User: The target here is the carbon monoxide dehydrogenase small chain, possibly just one domain of it, and the starting binder is a nanobody of 117 residues. Both are numbered sequentially along the chains shown.
Target sequence: MATVSMTVNGKAVTADIDPRTLLVQFLREQLRLTGSHVGCDTSHCGACVVHVDGRAVKSCTMLAAQADGAHVLTIEGLAANGALHPMQQAFRDHHGLQCGFCTPGMIMSAIDLVNRRGPNLDDNIIRDELKGNLCRCTGYHNVVKAVGAGARAMAAQRQQRAAE
Starting nanobody sequence: QVQLQESGGGLVQAGGSLRLSCKASGISISTYPMTWYRQAPGKERELVALISRDGPTETVDSVKGRFTISRDNVQNTVYLEMNNLKPEDTAVYYCNAYTYATNPDYWGQGTQVTVSS

Computed backbone of the complex, before any changes:
Amino acid sequence: MATVSMTVNGKAVTADIDPRTLLVQFLREQLRLTGSHVGCDTSHCGACVVHVDGRAVKSCTMLAAQADGAHVLTIEGLAANGALHPMQQAFRDHHGLQCGFCTPGMIMSAIDLVNRRGPNLDDNIIRDELKGNLCRCTGYHNVVKAVGAGARAMAAQRQQRAAE
Amino acid sequence: QVQLQESGGGLVQAGGSLRLSCKASGISISTYPMTWYRQAPGKERELVALISRDGPTETVDSVKGRFTISRDNVQNTVYLEMNNLKPEDTAVYYCNAYTYATNPDYWGQGTQVTVSS
Repeated sequence: MATVSMTVNGKAVTADIDPRTLLVQFLREQLRLTGSHVGCDTSHCGACVVHVDGRAVKSCTMLAAQADGAHVLTIEGLAANGALHPMQQAFRDHHGLQCGFCTPGMIMSAIDLVNRRGPNLDDNIIRDELKGNLCRCTGYHNVVKAVGAGARAMAAQRQQRAAE
Repeated sequence: QVQLQESGGGLVQAGGSLRLSCKASGISISTYPMTWYRQAPGKERELVALISRDGPTETVDSVKGRFTISRDNVQNTVYLEMNNLKPEDTAVYYCNAYTYATNPDYWGQGTQVTVSS
């Protein structure tokens, strides 16, 4: 057993776990945060993406013990005051949610892309950066449009925060 | 406890230059998009410049070509180089660390920049 401590969606968590426990297993089984999924049939689709210390990580490739001392954000932690995150809203508006299994990971990867590269993303950058997350359940064109719109919505939200 | 501390403001003549600094403690700036905002008297606070986590920057059109945002992750400090300053740049300048959507951003207390003609 190993003791791990982390912050998940803003809440401190301490647990004793088997040292071989994957981060995705910890989140789903111990914390009951089931929005992160273990892959489609190939285990390579990125359905398990969460943020660890502000960076997108495939939680199915990382041990929970490796996240000791980290801040973890899952899809469940994105909403505020009953409102969807701008990227979540954009996926809804552009029908990027045609298959719910991979959508949480795509949203988390898209937010990280905006945080890495800024909101002025061209479609080729979006396609290239998200190809590890694309699965056959989600329409390729709709996902690219949703990410572009979500990036612009994130930028607009930053302007609204300034005016607040 | 997270703290952002701005410095480097002051009085400068039009056409002059200033370098603002924002020293962070309690967080690593390498994990956040970092932003400078400003608020002129009687106006709403407005975004001036941002630097994304991997380095790309954006500036608002009114300061494009004159202001440059940068960061030093080792010193945990964000900078705003302001050149060819104009009286309309007079404002309190705030450093901001953009948190993810559900958490409040971190803000500094501001530093005054005054540009005289």
What does the site look like?

Expert: It is strongly basic and partly helical. Arg55, Arg116, Arg117, Arg158 and Arg161 of the target supply positive charge, with Asp112 as a nearby acid. Asn115 and Asn120 offer polar partners, while Leu73, Leu78, Ala162 and Ala163 are nonpolar. The nanobody meets this surface mainly through its second and third binding loops (CDR2 and CDR3). Everything we discuss, shapes and effects alike, comes from computed structures judged at the interface, not from measurements.

User: Let's start with a double substitution: proline 33 to histidine in CDR1 and aspartate 54 to proline in CDR2. What's the predicted binding outcome?

Expert: In the starting design, Pro33 rests against the target's Asn115 and Arg158. Asp54 forms a salt bridge with Arg116, and their backbones hydrogen-bond. The predicted outcome is a reduction, so the starting design remains the working design. Neither new residue is placed clearly enough to read its contacts. Proline cannot supply aspartate's negative charge, which probably matters beside an arginine, but the two effects can't be separated.

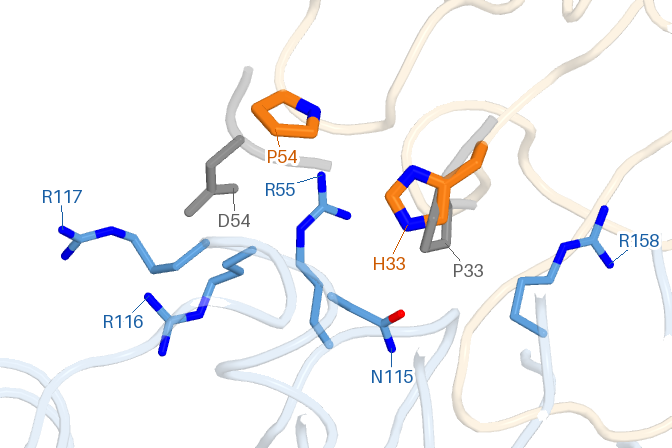
Proline 33 to histidine and aspartate 54 to proline, with the old side chains gray, the new ones orange and target residues including Asn115, Arg116 and Arg158 blue. The close-ups each come from a single predicted structure, whose polar contacts are dashed; the text follows the consensus of the predictions, so the two can differ.

User: Next, tyrosine 100 to leucine, in CDR3. Tyr100 hydrogen-bonds to the backbone of the target's Gly54 and lies against Gly54, Leu73 and Asn115. Does the substitution bring about stronger predicted binding than the working design?

Expert: No; predicted binding matches the working design, which stays in place. Leu100 keeps only the contact with Leu73, a nonpolar pairing that suits leucine. The contacts don't explain why losing the others costs so little.

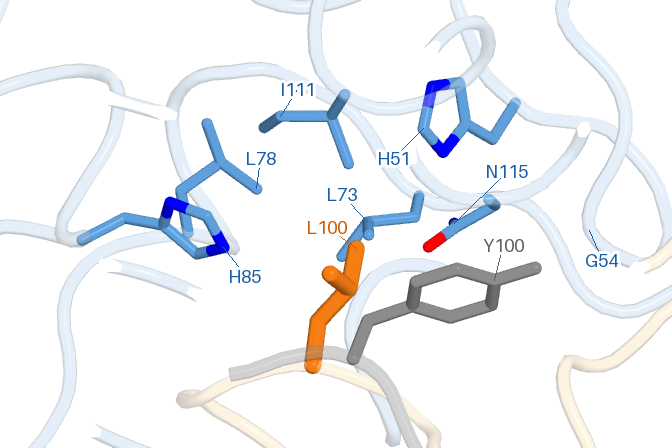
Tyrosine 100 to leucine, near Gly54, Leu73 and Asn115 of the target.

User: Back to position 54, alone this time: aspartate 54 to glutamine. Would that strengthen the predicted grip on the target?

Expert: Asp54 is the residue with the salt bridge to Arg116. No, the substitution is predicted to weaken the grip, and the working design stands. The model gives no dependable position for Gln54. Glutamine is polar but uncharged, so the likely loss is the attraction between opposite charges.

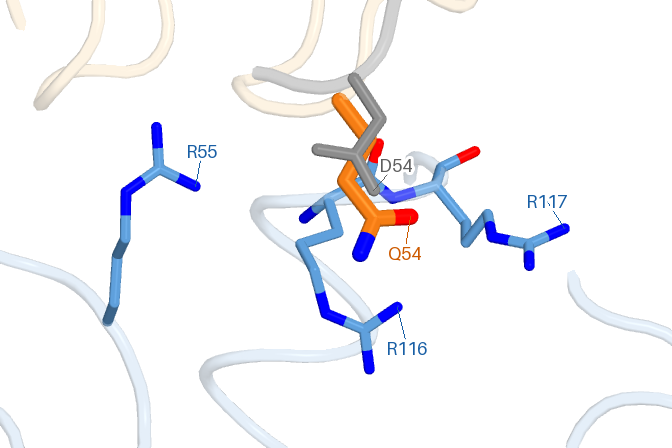
Aspartate 54 to glutamine, laid onto the earlier design's pose, near Arg55, Arg116 and Arg117 of the target.

User: What about glutamate 58 to arginine, also in CDR2? Glu58 hydrogen-bonds to the target's Asn120. What's the predicted outcome?

Expert: A reduction, by prediction, and the working design is kept. Arg58 has no reliably modelled contacts. A plausible reason is charge: the substitution removes an acid from an arginine-rich neighborhood and puts another base there.

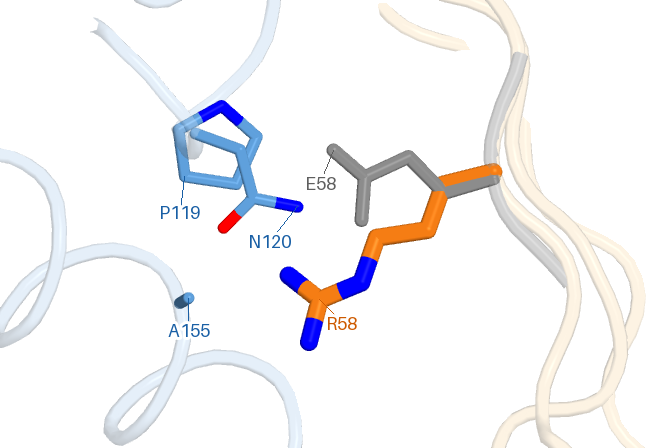
Glutamate 58 to arginine, laid onto the earlier design's pose, near Pro119 and Asn120 of the target.

User: And aspartate 54 to serine, which again replaces the partner of Arg116? Does it bring about stronger predicted binding than the working design?

Expert: No, binding is predicted to weaken, and the working design doesn't change. Ser54 can't be placed with confidence either. Serine is small and polar but carries no charge, so the same inference holds: this spot seems to need a negative side chain.

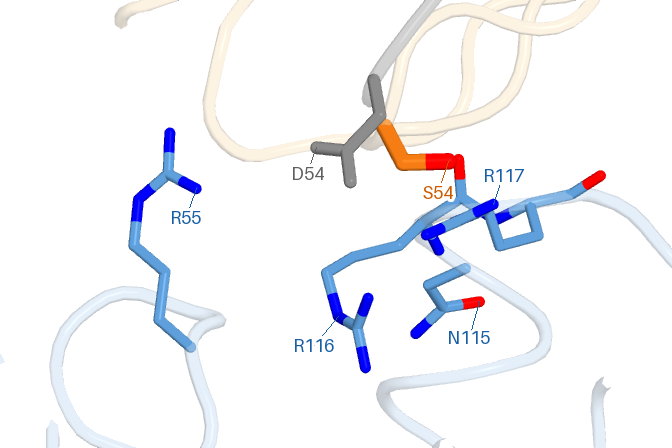
Aspartate 54 to serine, laid onto the earlier design's pose, near Arg55, Asn115 and Arg116 of the target.

User: Now threonine 99 to asparagine, in CDR3. Thr99 only grazes the target's Arg161. Would the substitution strengthen the predicted grip?

Expert: Yes, it is predicted to strengthen binding by a large margin, so Asn99 is carried forward in a new working design. Asn99 hydrogen-bonds to the target's Asn115, a natural match between two polar side chains, and that probably contributes. The surroundings shift too. Tyr100 gains a backbone hydrogen bond to His85 and contact with Val114, while Asp105 loses its salt bridge with Arg161.

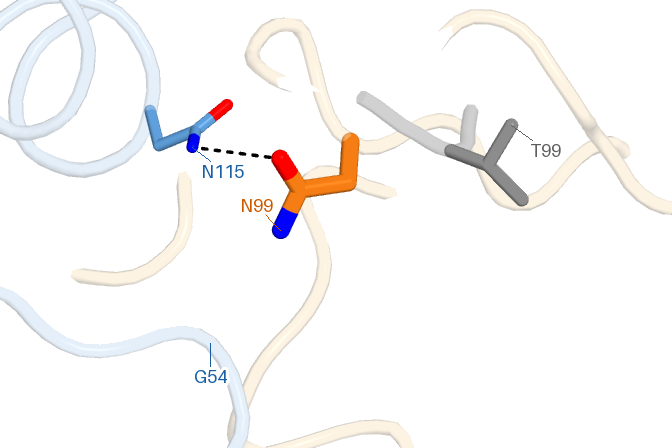
Threonine 99 to asparagine, near Gly54 and Asn115 of the target.

User: With Asn99 in place, consider arginine 53 to phenylalanine, in CDR2. What's the predicted outcome?

Expert: Arg53 has mixed surroundings. It forms a salt bridge with the target's Asp112 and hydrogen-bonds to the backbone of Gly54, yet it also sits close to the like charge of Arg116. The prediction is a reduction, and the working design stays. Phe53 lies against Arg55, Asn115 and Arg116 and keeps the backbone pairing with Asn115, but the salt bridge is gone. A bulky aromatic ring may simply fit poorly here.

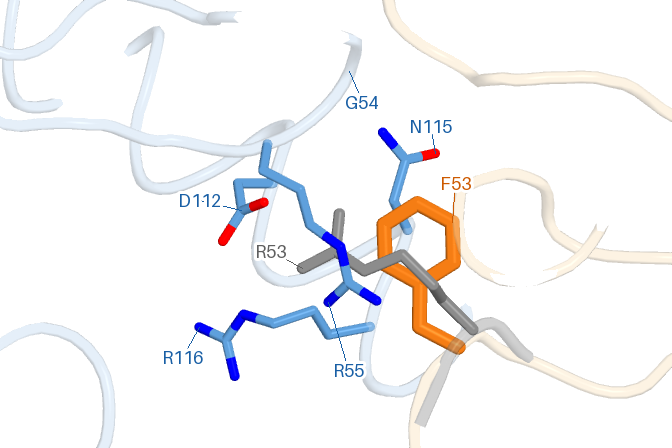
Arginine 53 to phenylalanine, near Arg55, Asp112, Asn115 and Arg116 of the target.

User: One residue back, serine 52 to aspartate. Ser52 touches the target's Arg117 and hydrogen-bonds to the backbone of Gly118. Does the substitution bring about stronger predicted binding than the working design?

Expert: No, predicted binding weakens, and Ser52 stays. Asp52 still touches Arg117 but loses the bond to Gly118. Elsewhere, Arg45 loses contact with Ala162, and Asp105 loses a salt bridge with Arg158. An acid near arginines might look promising, so charge doesn't explain this result; the larger side chain may be a poor fit.

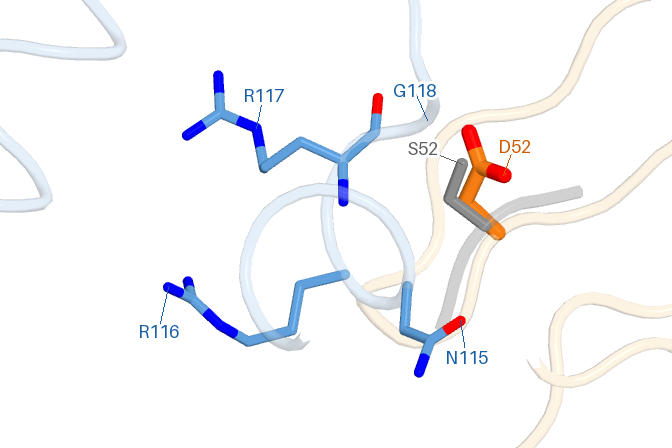
Serine 52 to aspartate, near Arg116, Arg117 and Gly118 of the target.

User: Return to position 53 with arginine 53 to tyrosine. Arg53 still has its salt bridge with Asp112 and its bond to Gly54. Would tyrosine strengthen the predicted grip?

Expert: No, it is predicted to weaken the grip, and by a lot. Arg53 remains in the working design. Tyr53 touches Arg55, Asn115 and Arg116 and hydrogen-bonds to Asp112, so it does find a polar partner. That doesn't rescue it, which again hints that an aromatic ring suits this spot badly.

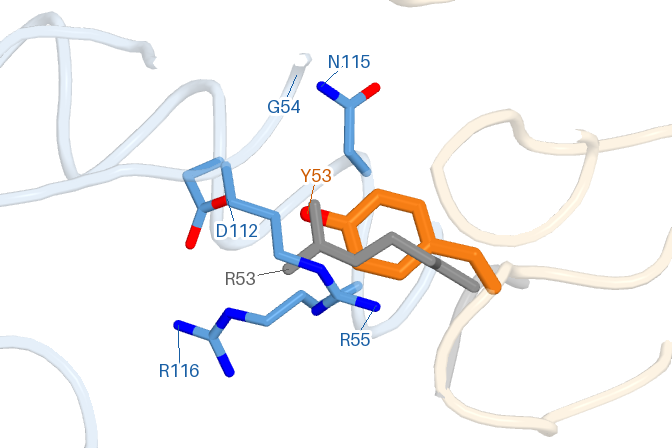
Arginine 53 to tyrosine, near Arg55, Asp112, Asn115 and Arg116 of the target.

User: Now a pair: arginine 53 to leucine, with proline 104 to valine in CDR3. Pro104 has no lasting contact with the target. What's the predicted outcome?

Expert: An improvement, by prediction, and both substitutions are carried forward. Leu53 gives up Arg53's salt bridge with Asp112 but touches Arg55, Asn115 and Arg116, with backbone hydrogen bonds to Asn115 and Arg116. Val104, like Pro104, has no lasting target contact. Asp54 also gains a salt bridge with Arg55. Leucine is nonpolar without a bulky ring, which may suit position 53, but the pair is never split, so the credit stays shared.

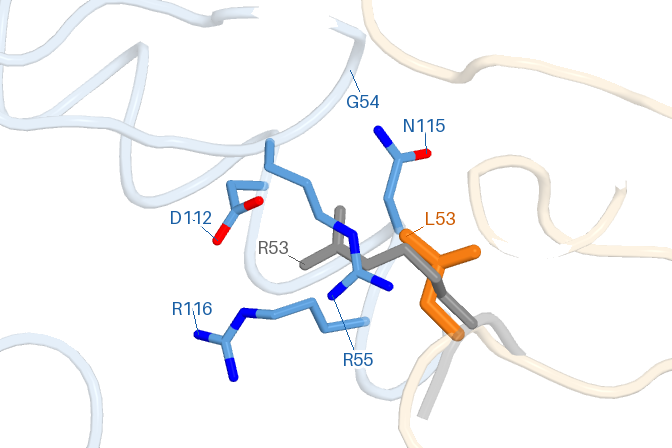
Arginine 53 to leucine, near Arg55, Asp112, Asn115 and Arg116 of the target.

User: Next, alanine 101 to leucine, in CDR3. Ala101 makes a backbone hydrogen bond to the target's His85. Does leucine bring about stronger predicted binding than the working design?

Expert: No, binding is predicted to weaken, and Ala101 stays. Leu101 lies against His51 and Gly54, but the bond to His85 disappears, as does Asp54's salt bridge with Arg55. The larger side chain probably disturbs a spot that suits a small one.

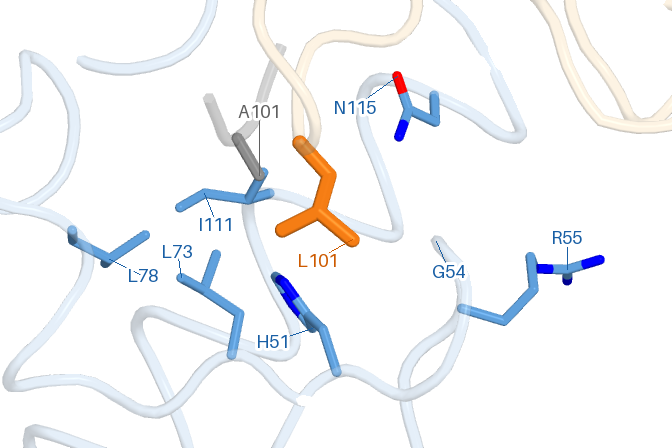
Alanine 101 to leucine, near His51, Gly54 and Leu73 of the target.

User: Does the changed background alter the case for serine 52 to aspartate? Ser52 still touches Arg117 and bonds to the backbone of Gly118. Would the substitution strengthen the predicted grip now?

Expert: No, it is predicted to weaken the grip, this time by a large margin, so the working design holds. Asp52 keeps both contacts, so losing them can't be the cause. Glu44 and Thr102 lose contact with Ala163 and Leu73, which seems too little to explain the size of the drop. Aspartate's extra bulk remains a possible reason.

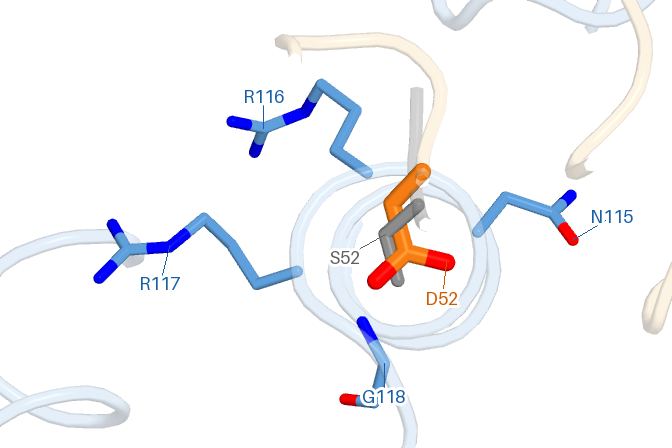
Serine 52 to aspartate in the later working design, near Arg116, Arg117 and Gly118 of the target.

User: Then another pair: aspartate 54 to serine and alanine 101 to valine. Asp54 now has salt bridges with both Arg55 and Arg116, and Ala101 has its backbone bond to His85. What's the predicted outcome?

Expert: A large reduction is predicted, and neither substitution is kept. The computed structure is too uncertain to show what either new residue touches. Losing the negative charge between two arginines is a likely factor, but valine's share is unknown.

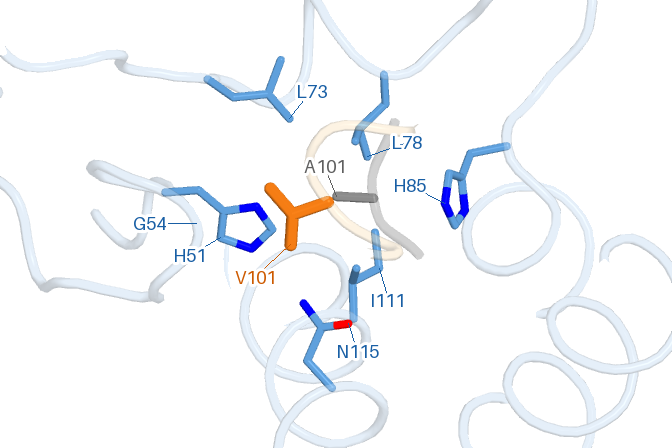
Alanine 101 to valine, near His51, Leu73 and His85 of the target.

User: How about threonine 35 to glutamate in CDR1, together with leucine 53 to tyrosine? Thr35 hydrogen-bonds to the target's Arg158, and Leu53 touches Arg55, Asn115 and Arg116. Does the pair bring about stronger predicted binding than the working design?

Expert: No, predicted binding weakens greatly, and the working design stays. Glu35 does form a salt bridge with Arg158, and Tyr53 hydrogen-bonds to Asp112. However, the backbone bonds at position 53 vanish, and Tyr100 loses its bond to Arg158. The aromatic ring at 53 is a suspect, though the pair leaves glutamate's part unresolved.

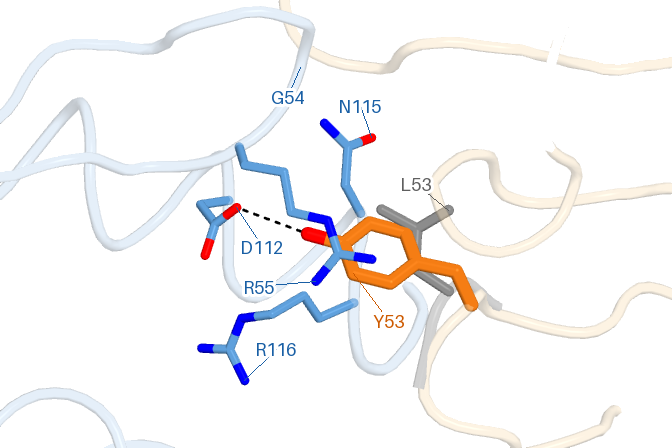
Leucine 53 to tyrosine, near Arg55, Asp112, Asn115 and Arg116 of the target.

User: One more pair, serine 52 to asparagine with glutamate 58 to phenylalanine. Ser52 has its contacts with Arg117 and Gly118; Glu58 touches Asn120 and hydrogen-bonds to it. Would these strengthen the predicted grip?

Expert: No, together they are predicted to weaken it severely, and both original residues remain. Asn52 makes only glancing contacts, and Phe58 holds on to nothing. Phenylalanine can't replace the charge or hydrogen bonding of glutamate, a likely part of the loss, but the two substitutions aren't separated.

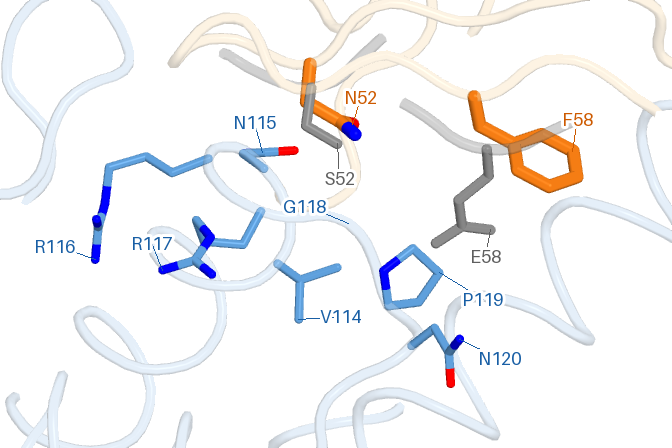
Serine 52 to asparagine and glutamate 58 to phenylalanine, near Arg117, Gly118 and Asn120 of the target.

User: What about serine 52 to glycine, which removes the side chain that reaches Arg117 and Gly118? What's the predicted outcome?

Expert: An improvement is predicted, and Gly52 is carried forward. It merely brushes Asn115 and Arg116, so its own contacts don't account for the gain. Glu58, however, now hydrogen-bonds to the backbone of Asn120. Having the smallest possible residue at 52 may relieve crowding.

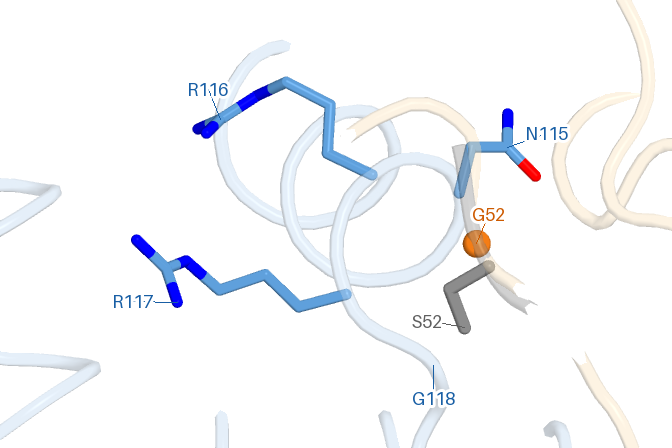
Serine 52 to glycine, near Arg116, Arg117 and Gly118 of the target.

User: And alanine 101 to leucine in this newer design? Ala101 now makes only light contacts, with His51, Leu73 and His85 among others. Does leucine bring about stronger predicted binding than the working design?

Expert: No, predicted binding weakens by a large margin, and Ala101 stays. Leu101 gains nonpolar contact with Leu73 and Ile111 and also lies against His51. Meanwhile, Leu53 loses contact with Arg55, and Tyr100 loses contact with Pro119. As before, the added size probably disturbs its surroundings.

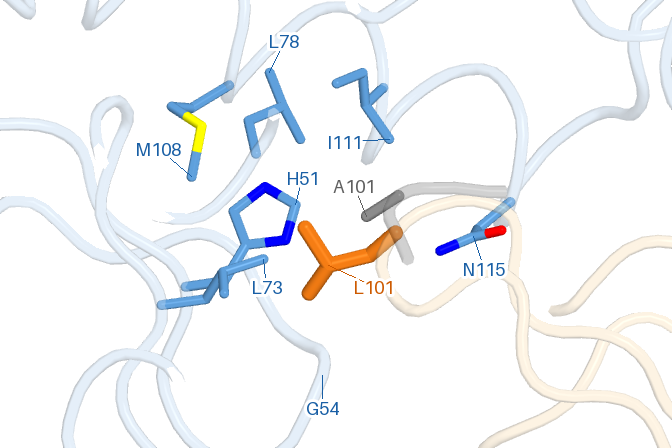
Alanine 101 to leucine in the later working design, near His51, Leu73 and Ile111 of the target.

User: Which design is best overall, then?

Expert: The one carrying Gly52, Leu53, Asn99 and Val104, predicted to bind far better than the starting design.
Final nanobody sequence: QVQLQESGGGLVQAGGSLRLSCKASGISISTYPMTWYRQAPGKERELVALIGLDGPTETVDSVKGRFTISRDNVQNTVYLEMNNLKPEDTAVYYCNAYNYATNVDYWGQGTQVTVSS

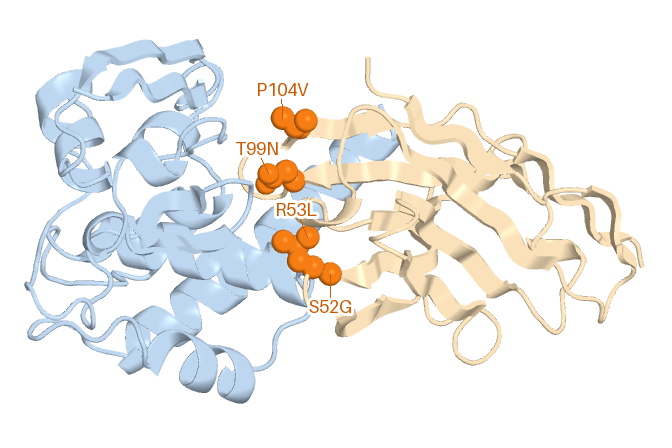
The whole final complex, with the target pale blue, the binder pale orange and the side chains that differ from the start shown as orange spheres.

User: So what does this target want from a binder?

Expert: The predictions favor an acid at position 54, where Asp54 bridges the target's Arg55 and Arg116. Every replacement tried there is predicted to do worse, including glutamine and serine on their own. They also favor asparagine at 99, hydrogen-bonded to Asn115, the clearest single gain.

Position 53 appears to want a nonpolar side chain without an aromatic ring. Leucine goes with a gain, though one shared with Val104, while phenylalanine and tyrosine each do worse alone. Position 52 favors glycine; aspartate fails twice there, and asparagine fails alongside Phe58. Position 101 favors small alanine: leucine fails twice, and valine fails alongside Ser54.

At 58, keep glutamate, which meets Asn120. Arginine is predicted to weaken binding, and phenylalanine does poorly in a pair. Tyr100 touches much of the final site, including Val114, Asn115 and Arg158, but leucine matched it in the starting design, and that swap is not retried later. His33 and Glu35 appear only in losing pairs, so their own effects stay open.

The broad lesson is to place negative charge precisely against the arginines, not just anywhere near them: aspartate belongs at 54 but not at 52. Avoid bulk at 52 and 101, and aromatic rings at 53. And don't just count contacts, since Gly52 makes fewer than serine yet is predicted to serve the whole interface better.